Substitutions in a minibinder against a SLOG family protein

An arginine on a loop marks this site on the target, a SLOG family protein, amid lysines and aromatic side chains. The binder is a helical minibinder of 86 residues.

Target sequence: MPQIMTDKKKTALFIGNRDCYQVKEADIEQAIITAIEDGIEVFLNGGQGCFDKTCAVIVHRLKKRYPHINNILVIPYRDFKVFNDRLFDEIVYPFEAHTFSYYTYKSGSPKRNRWAVDHSSVAICFVYRSGGAEKTLEYAKKQNLKIIDLTKGA

Starting binder sequence: SKKEKNKKEAKKNKEIAEILRELLKGNEEDYDNIEDLLDQLAIARQKGDEEGAEKVIEVVEILMTPALKKAGKEEVVDSLMKKIKQ

Here is the predicted structure of the unmutated complex.
Amino acid sequence: MPQIMTDKKKTALFIGNRDCYQVKEADIEQAIITAIEDGIEVFLNGGQGCFDKTCAVIVHRLKKRYPHINNILVIPYRDFKVFNDRLFDEIVYPFEAHTFSYYTYKSGSPKRNRWAVDHSSVAICFVYRSGGAEKTLEYAKKQNLKIIDLTKGA
Amino acid sequence: SKKEKNKKEAKKNKEIAEILRELLKGNEEDYDNIEDLLDQLAIARQKGDEEGAEKVIEVVEILMTPALKKAGKEEVVDSLMKKIKQ
Repeated sequence: MPQIMTDKKKTALFIGNRDCYQVKEADIEQAIITAIEDGIEVFLNGGQGCFDKTCAVIVHRLKKRYPHINNILVIPYRDFKVFNDRLFDEIVYPFEAHTFSYYTYKSGSPKRNRWAVDHSSVAICFVYRSGGAEKTLEYAKKQNLKIIDLTKGA
Repeated sequence: SKKEKNKKEAKKNKEIAEILRELLKGNEEDYDNIEDLLDQLAIARQKGDEEGAEKVIEVVEILMTPALKKAGKEEVVDSLMKKIKQ
């Protein structure tokens, strides 16, 4: 469990395809600011691919203006390589101890994604193709999260 | 230099990713899983974590082989793994 106390109603996650595509940083920043103004204090990030990494940088940067917000990386398996630890207030692996295995790598990201959705009320999304992010977005919709869809502004 | 080595690794990884994206078209979840591991490999190599890199390479092959077989492309597994291991 994260050391930073999380309230689902004050928590958002990012959901996006891995590819570095046409989402504008300004649109991401505005979505994050909108979420903050609506009461979000915690941002959960998966650290996988371009959208996640870009969102992490923007949240970190916004801490100067909003010092109360927290940037949390939720890793999918214990030996996950973190691209830039300095961006995050906390790095969390919220599951039981496990050994390195093929099965851990295959199942870790979907399990972590569902955990992050279950602990959030808002999803900031850039999902334009099928794949893992699409499944996470479908789950977020089934769980009645508020969806901020950045593909509509692209 | 370390900077030139990292740049060469990034170019190679982009080429491999482009090949895999085409070969695994219609199997986007398999592509995403392999790409996530290739990103992990790149980070491990950037940090000089050779043990971690070897673990990731092993998992890449275990995931990639059945994915390419399912796509009817099993013949390219050895050549792609050779590129990845370089």

Binder helix 2 runs past that arginine, target Arg18, while helix 3 lies against target Phe100, Tyr102 and Tyr105. All structures and effects on binding here are computed, and none has been tested by experiment. Each variant is made from the baseline, the best binder so far.

Q: In helix 3, binder Lys55 rests against target Phe100, and binder Leu63 against target Tyr102. Does the Lys55Tyr/Leu63Tyr variant show enhanced predicted affinity over the baseline?

A: No, greatly diminished. The binder can no longer be placed reliably on the target. Two added rings may crowd the aromatic patch, though neither substitution can be blamed alone.

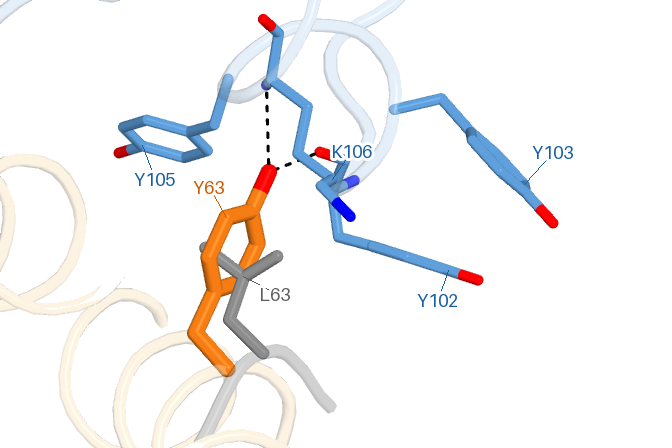
Leu63Tyr, with the old side chain gray, the new one orange, and target Tyr102, Tyr103, Tyr105 and Lys106 blue. In every panel, a dashed line is a polar contact in that particular model; a bond that most other predictions lack is treated as absent in the text.

Q: Is Leu63Ala, which shortens the leucine touching target Tyr102, deleterious to modelled binding?

A: No, it is about neutral, and the baseline stays. The alanine still contacts Tyr102, suggesting that the rest of the leucine adds little.

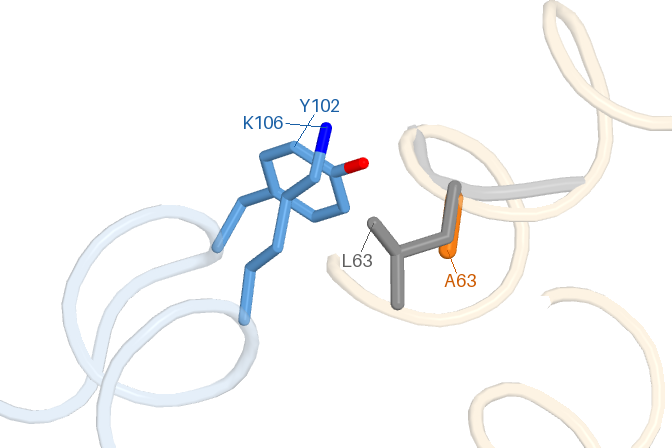
Leu63Ala beside target Tyr102 and Lys106.

Q: Binder Gln40, in helix 2, lies against target Phe80 and Lys81 and hydrogen-bonds to the latter's backbone. Binder Val59, in helix 3, touches target Phe100, Tyr102 and Tyr105. How does Gln40Ala/Val59Lys affect the computed favorability of binding?

A: It goes down sharply, leaving no dependable model of the complex. Alanine cannot make the side-chain hydrogen bond, and lysine brings a charge among the rings. Either could be responsible.

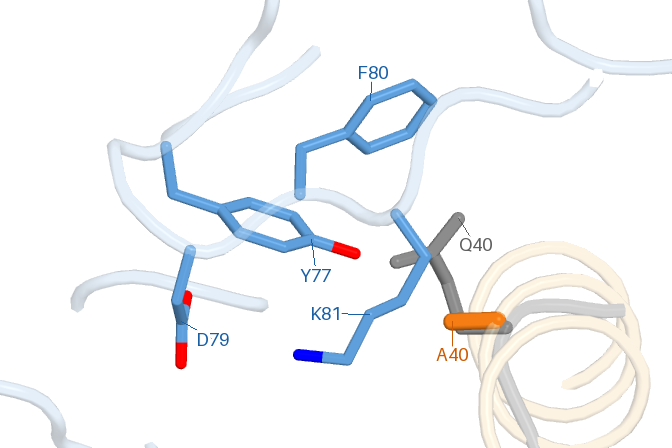
Gln40Ala, overlaid on the baseline pose, with target Tyr77, Asp79, Phe80 and Lys81.

Q: Binder Glu28, early in helix 2, sits against target Ser130. Is the Glu28His variant predicted to have enhanced affinity?

A: No, much diminished. The histidine only grazes Ser130. A flexible acid probably suits this loop better, since it can accept a hydrogen bond from serine and complement nearby target Arg129.

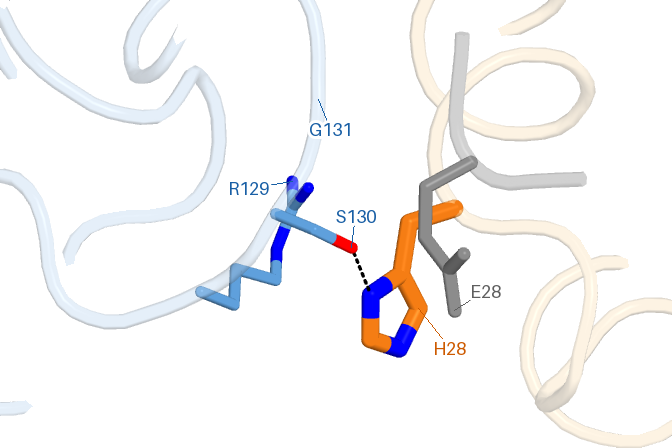
Glu28His beside target Arg129, Ser130 and Gly131.

Q: In helix 2, binder Tyr31 brushes target Asp19 and Arg129, while binder Asp36 contacts target Gln48 and forms a salt bridge with target Arg18. Is Tyr31Lys/Asp36His deleterious to predicted binding?

A: Yes, severely, and the binder's position becomes uncertain. Removing an acid and adding a base plausibly works against a surface bearing two arginines.

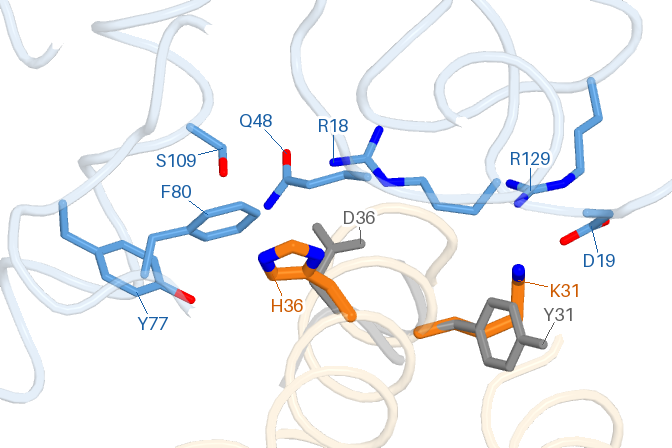
Tyr31Lys/Asp36His, overlaid on the baseline pose, with target residues including Arg18, Asp19, Gln48 and Arg129.

Q: Binder Lys55 and Leu63 touch target Phe100 and Tyr102, respectively. What does Lys55Ile/Leu63Ser do to the modelled favorability of binding?

A: It falls steeply, and no convincing bound arrangement emerges. Alanine is tolerated at position 63, so lost bulk there is an unlikely explanation. Serine's polarity or the loss of the lysine may matter more.

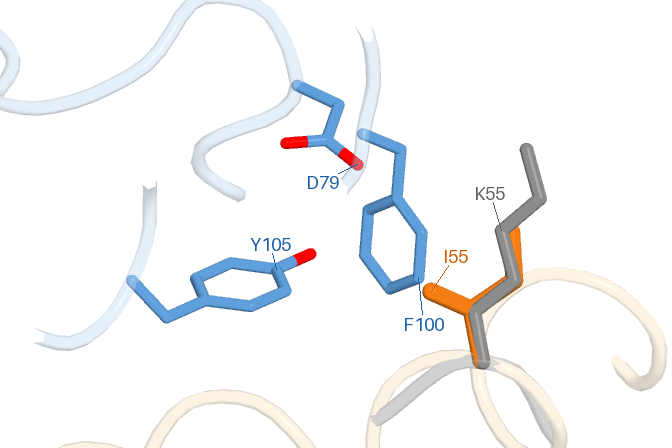
Lys55Ile, overlaid on the baseline pose, with target Asp79, Phe100 and Tyr105.

Q: Binder Leu37, in helix 2, meets target Tyr105, and binder Tyr31 skims target Asp19 and Arg129. Does the Tyr31Lys/Leu37Val variant show enhanced computed affinity?

A: No, diminished. Valine keeps the Tyr105 contact and binder Ala44 gains one with target Lys81, but the new lysine sits near target Arg129. Repulsion between those positive charges is a plausible cause, although the valine may contribute.

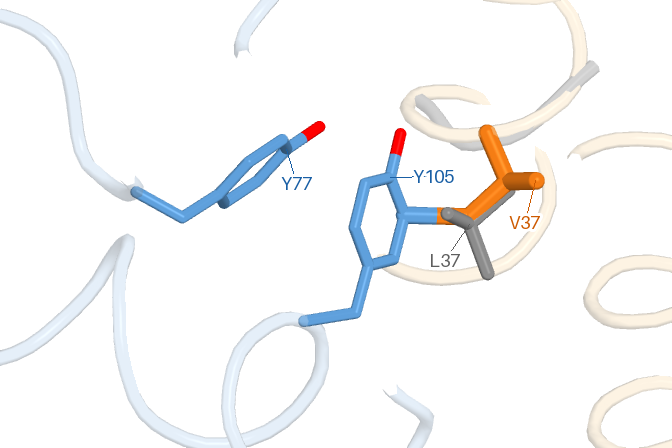
Leu37Val beside target Tyr77 and Tyr105.

Q: Binder Asp39, in helix 2, forms a salt bridge with target Lys53. Is Asp39Ser expected to be deleterious to binding?

A: Yes, strongly. The complex cannot be modelled with confidence. Because this substitution comes alone, it suggests that the position needs a negative charge, which a hydroxyl cannot supply.

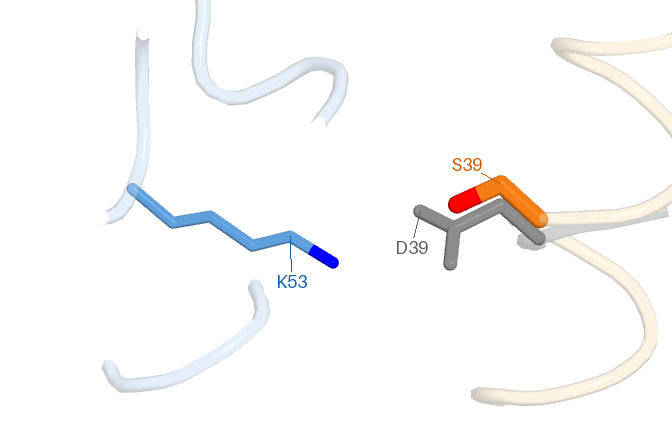
Asp39Ser with target Lys53.

Q: Binder Ile43, late in helix 2, nestles against target Lys81 and Phe83. How is the predicted thermodynamic favorability of binding affected by Ile43Trp?

A: It drops a long way, with no trustworthy placement of the binder. The indole is probably too large for the space that isoleucine fills.

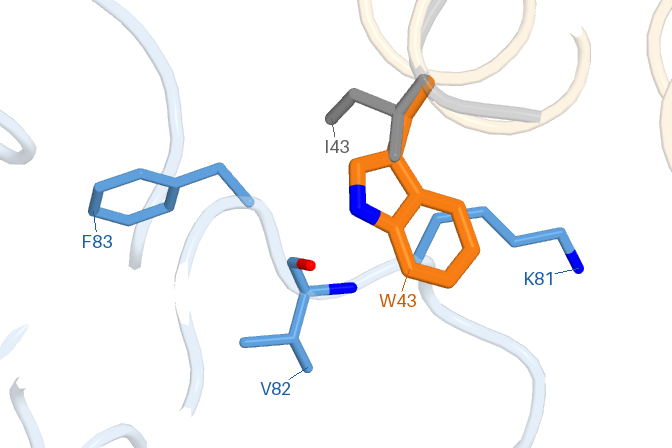
Ile43Trp, overlaid on the baseline pose, with target Lys81, Val82 and Phe83.

Q: Binder Glu35, in the middle of helix 2, has no consistent target contact. Does the Glu35Gly variant show enhanced modelled affinity?

A: Yes, enhanced, and it becomes the baseline. The glycine backbone hydrogen-bonds to target Arg18, and binder Asp39 gains a salt bridge to the same arginine, while binder Leu37 loses touch with target Tyr105. Glycine usually destabilizes a helix, but removing this side chain may let the arginine settle closer.

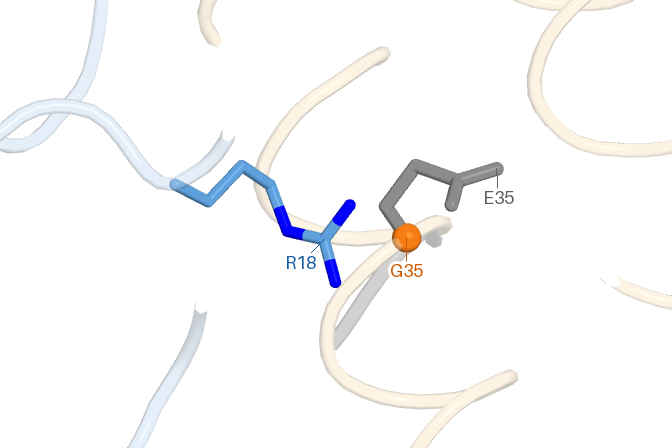
Glu35Gly with target Arg18.

Q: Binder Arg21, in helix 1, pairs with target Asp19 but lies near the like charge of target Arg129. Binder Asp32, in helix 2, touches target Arg18, forms a salt bridge with Arg129 and hydrogen-bonds to the backbone of target Gly132. Is Arg21Ala/Asp32Ser deleterious to computed binding?

A: Yes, highly, and the binding mode is left unresolved. Giving up two salt bridges probably outweighs any relief of arginine repulsion, though each substitution's share is unknown.

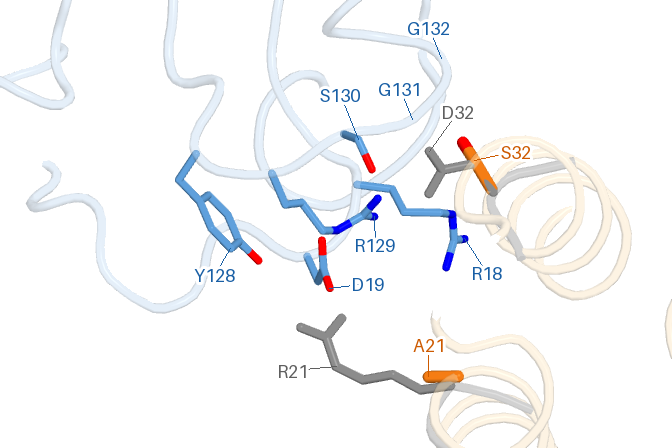
Arg21Ala/Asp32Ser, overlaid on the baseline pose, with target residues including Arg18, Asp19, Arg129 and Gly132.

Q: In the current baseline, neither binder Asn33 in helix 2 nor Leu63 in helix 3 holds a lasting target contact. How does Asn33Phe/Leu63Ala affect the predicted favorability of binding?

A: It goes up, and both substitutions are carried forward. The phenylalanine lies against target Tyr102, Tyr105 and Lys106, while the alanine just reaches Tyr102. Binder Glu29 gains contact with target Gly131, and binder Lys55 leaves target Phe100. Burial of the new ring among the tyrosines is a plausible reason, given that Leu63Ala alone is neutral on the starting design, but Asn33Phe is not tested separately.

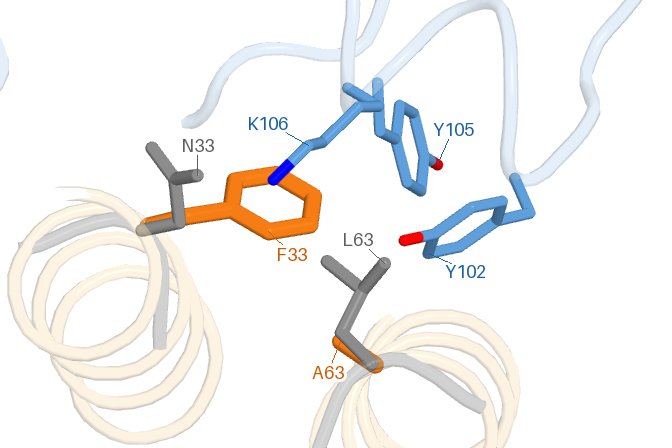
Asn33Phe/Leu63Ala with target Tyr102, Tyr105 and Lys106.

Q: Binder Pro66, in helix 3, makes no regular contact with the target. Is affinity predicted to be enhanced in the Pro66Phe variant?

A: No, greatly diminished, with no reliable bound structure. The contacts do not explain this. Proline may help set the binder's local shape.

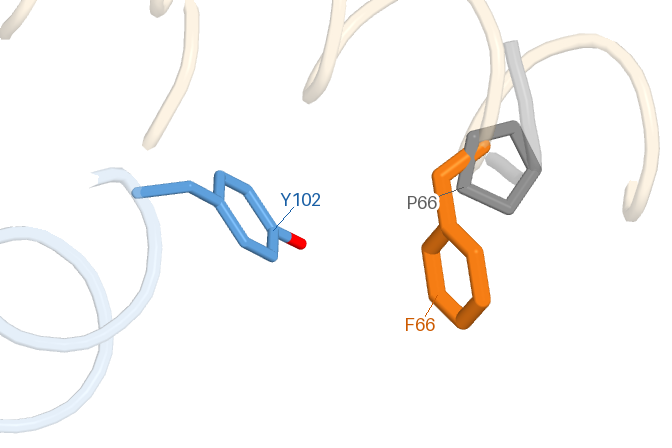
Pro66Phe with target Tyr102.

Q: Binder Ile19, in helix 1, has no steady partner on the target. Is Ile19Val deleterious to modelled binding?

A: No, it is roughly neutral, and the baseline keeps isoleucine. Valine also stays off the interface, which may be why it matters little. Elsewhere, binder Leu37 regains target Tyr105, and binder Lys55 shifts from that ring to target Phe100.

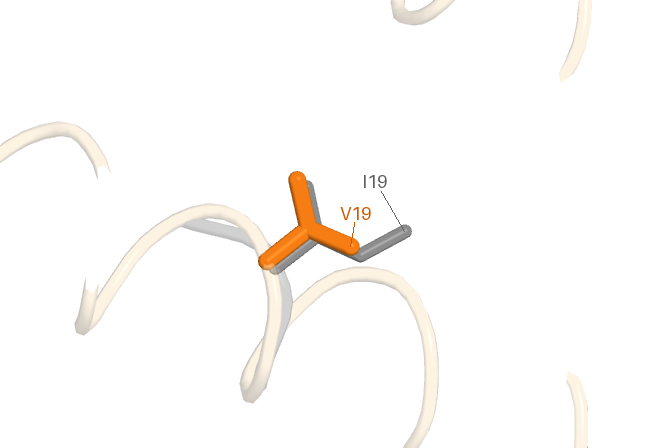
Ile19Val, with no target residue near enough to draw.

Q: Binder Glu28 now touches and hydrogen-bonds to target Ser130, and binder Asp39 pairs with target Arg18. What happens to the computed favorability of binding with Glu28Asn/Asp39Tyr?

A: It goes far down. Asparagine keeps the Ser130 interactions and adds a hydrogen bond to its backbone, but tyrosine only skims target Gly47, Gln48, Gly49, Lys53 and Phe83. Binder Glu29 and Asp32 lose packing against target Gly131 and Arg18, respectively, and binder Lys55 trades a salt bridge with target Asp79 for contact with target Phe100. The loss of two acids is a likely cause, consistent with Glu28His and Asp39Ser.

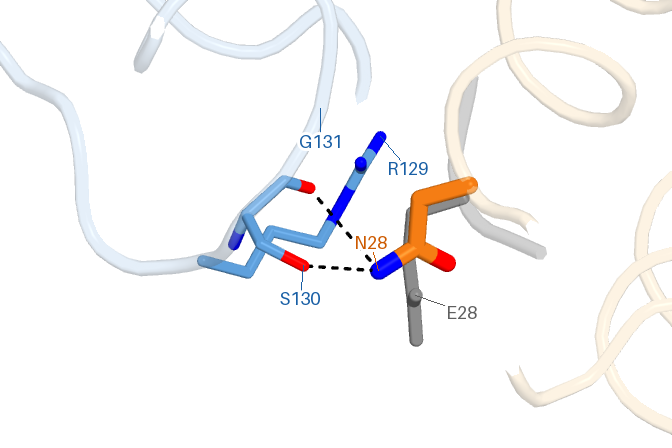
Glu28Asn beside target Arg129, Ser130 and Gly131.

Q: Binder Ala17, in helix 1, has no persistent target contact, and binder Ile62, in helix 3, rests on target Tyr102. Does the Ala17Leu/Ile62Leu variant show enhanced predicted affinity?

A: Yes, enhanced, and both substitutions are kept. Binder Leu17 lightly touches target Arg18, and binder Leu62 remains on Tyr102. A closer fit at either spot could help, but the contacts change too little to say.

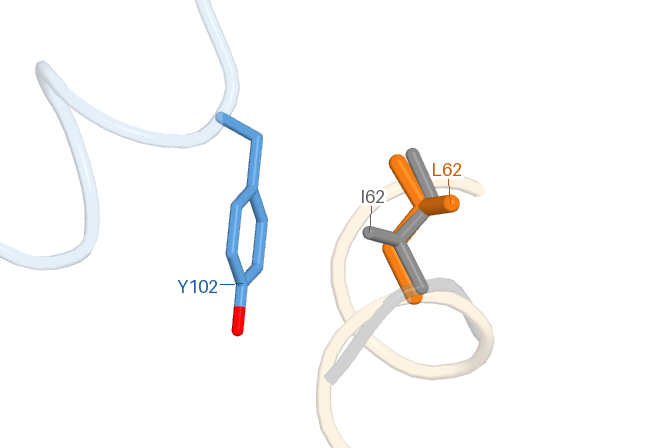
Ile62Leu with target Tyr102.

The best design overall carries Ala17Leu/Asn33Phe/Glu35Gly/Ile62Leu/Leu63Ala. Its interface is modelled with confidence, and it is predicted to bind far better than the start.

Final binder sequence: SKKEKNKKEAKKNKEILEILRELLKGNEEDYDFIGDLLDQLAIARQKGDEEGAEKVIEVVELAMTPALKKAGKEEVVDSLMKKIKQ

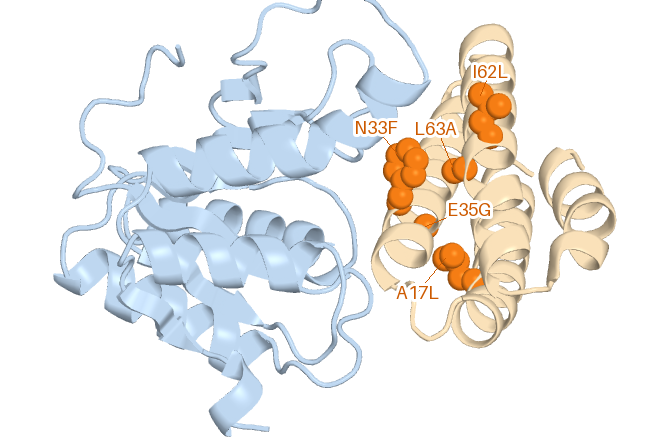
The final complex, with the target pale blue, the binder pale orange and side chains that differ from the start as orange spheres.

The predictions favor a binder whose helix 2 offers acids to the target's loops. Binder Asp36 and Asp39 pair with target Arg18, binder Asp32 pairs with target Arg129, and binder Glu28 hydrogen-bonds to target Ser130. An acid is not preferred everywhere: at binder position 35, glycine does better, offering its backbone to Arg18. From helix 1, binder Arg21 adds a salt bridge to target Asp19.

Around these polar contacts, the models favor well-fitted packing. Binder Phe33, Val59 and Leu62 cover target Tyr102, and the first two also reach target Tyr105, as does binder Lys55, which pairs with target Asp79. Alanine suffices at binder position 63. Against the target loop from Phe80 to Phe83, the best design keeps a hydrogen-bonding glutamine at position 40 and a medium-sized hydrophobic side chain at 43.

The predictions argue against removing the binder's acids at 28 or 39, placing tryptophan at 43, or replacing Pro66 with phenylalanine. Less certainly, because these substitutions come in pairs, they also disfavor lysine at 31 or 59 and the loss of binder Arg21, Asp32, Asp36, Gln40 or Lys55.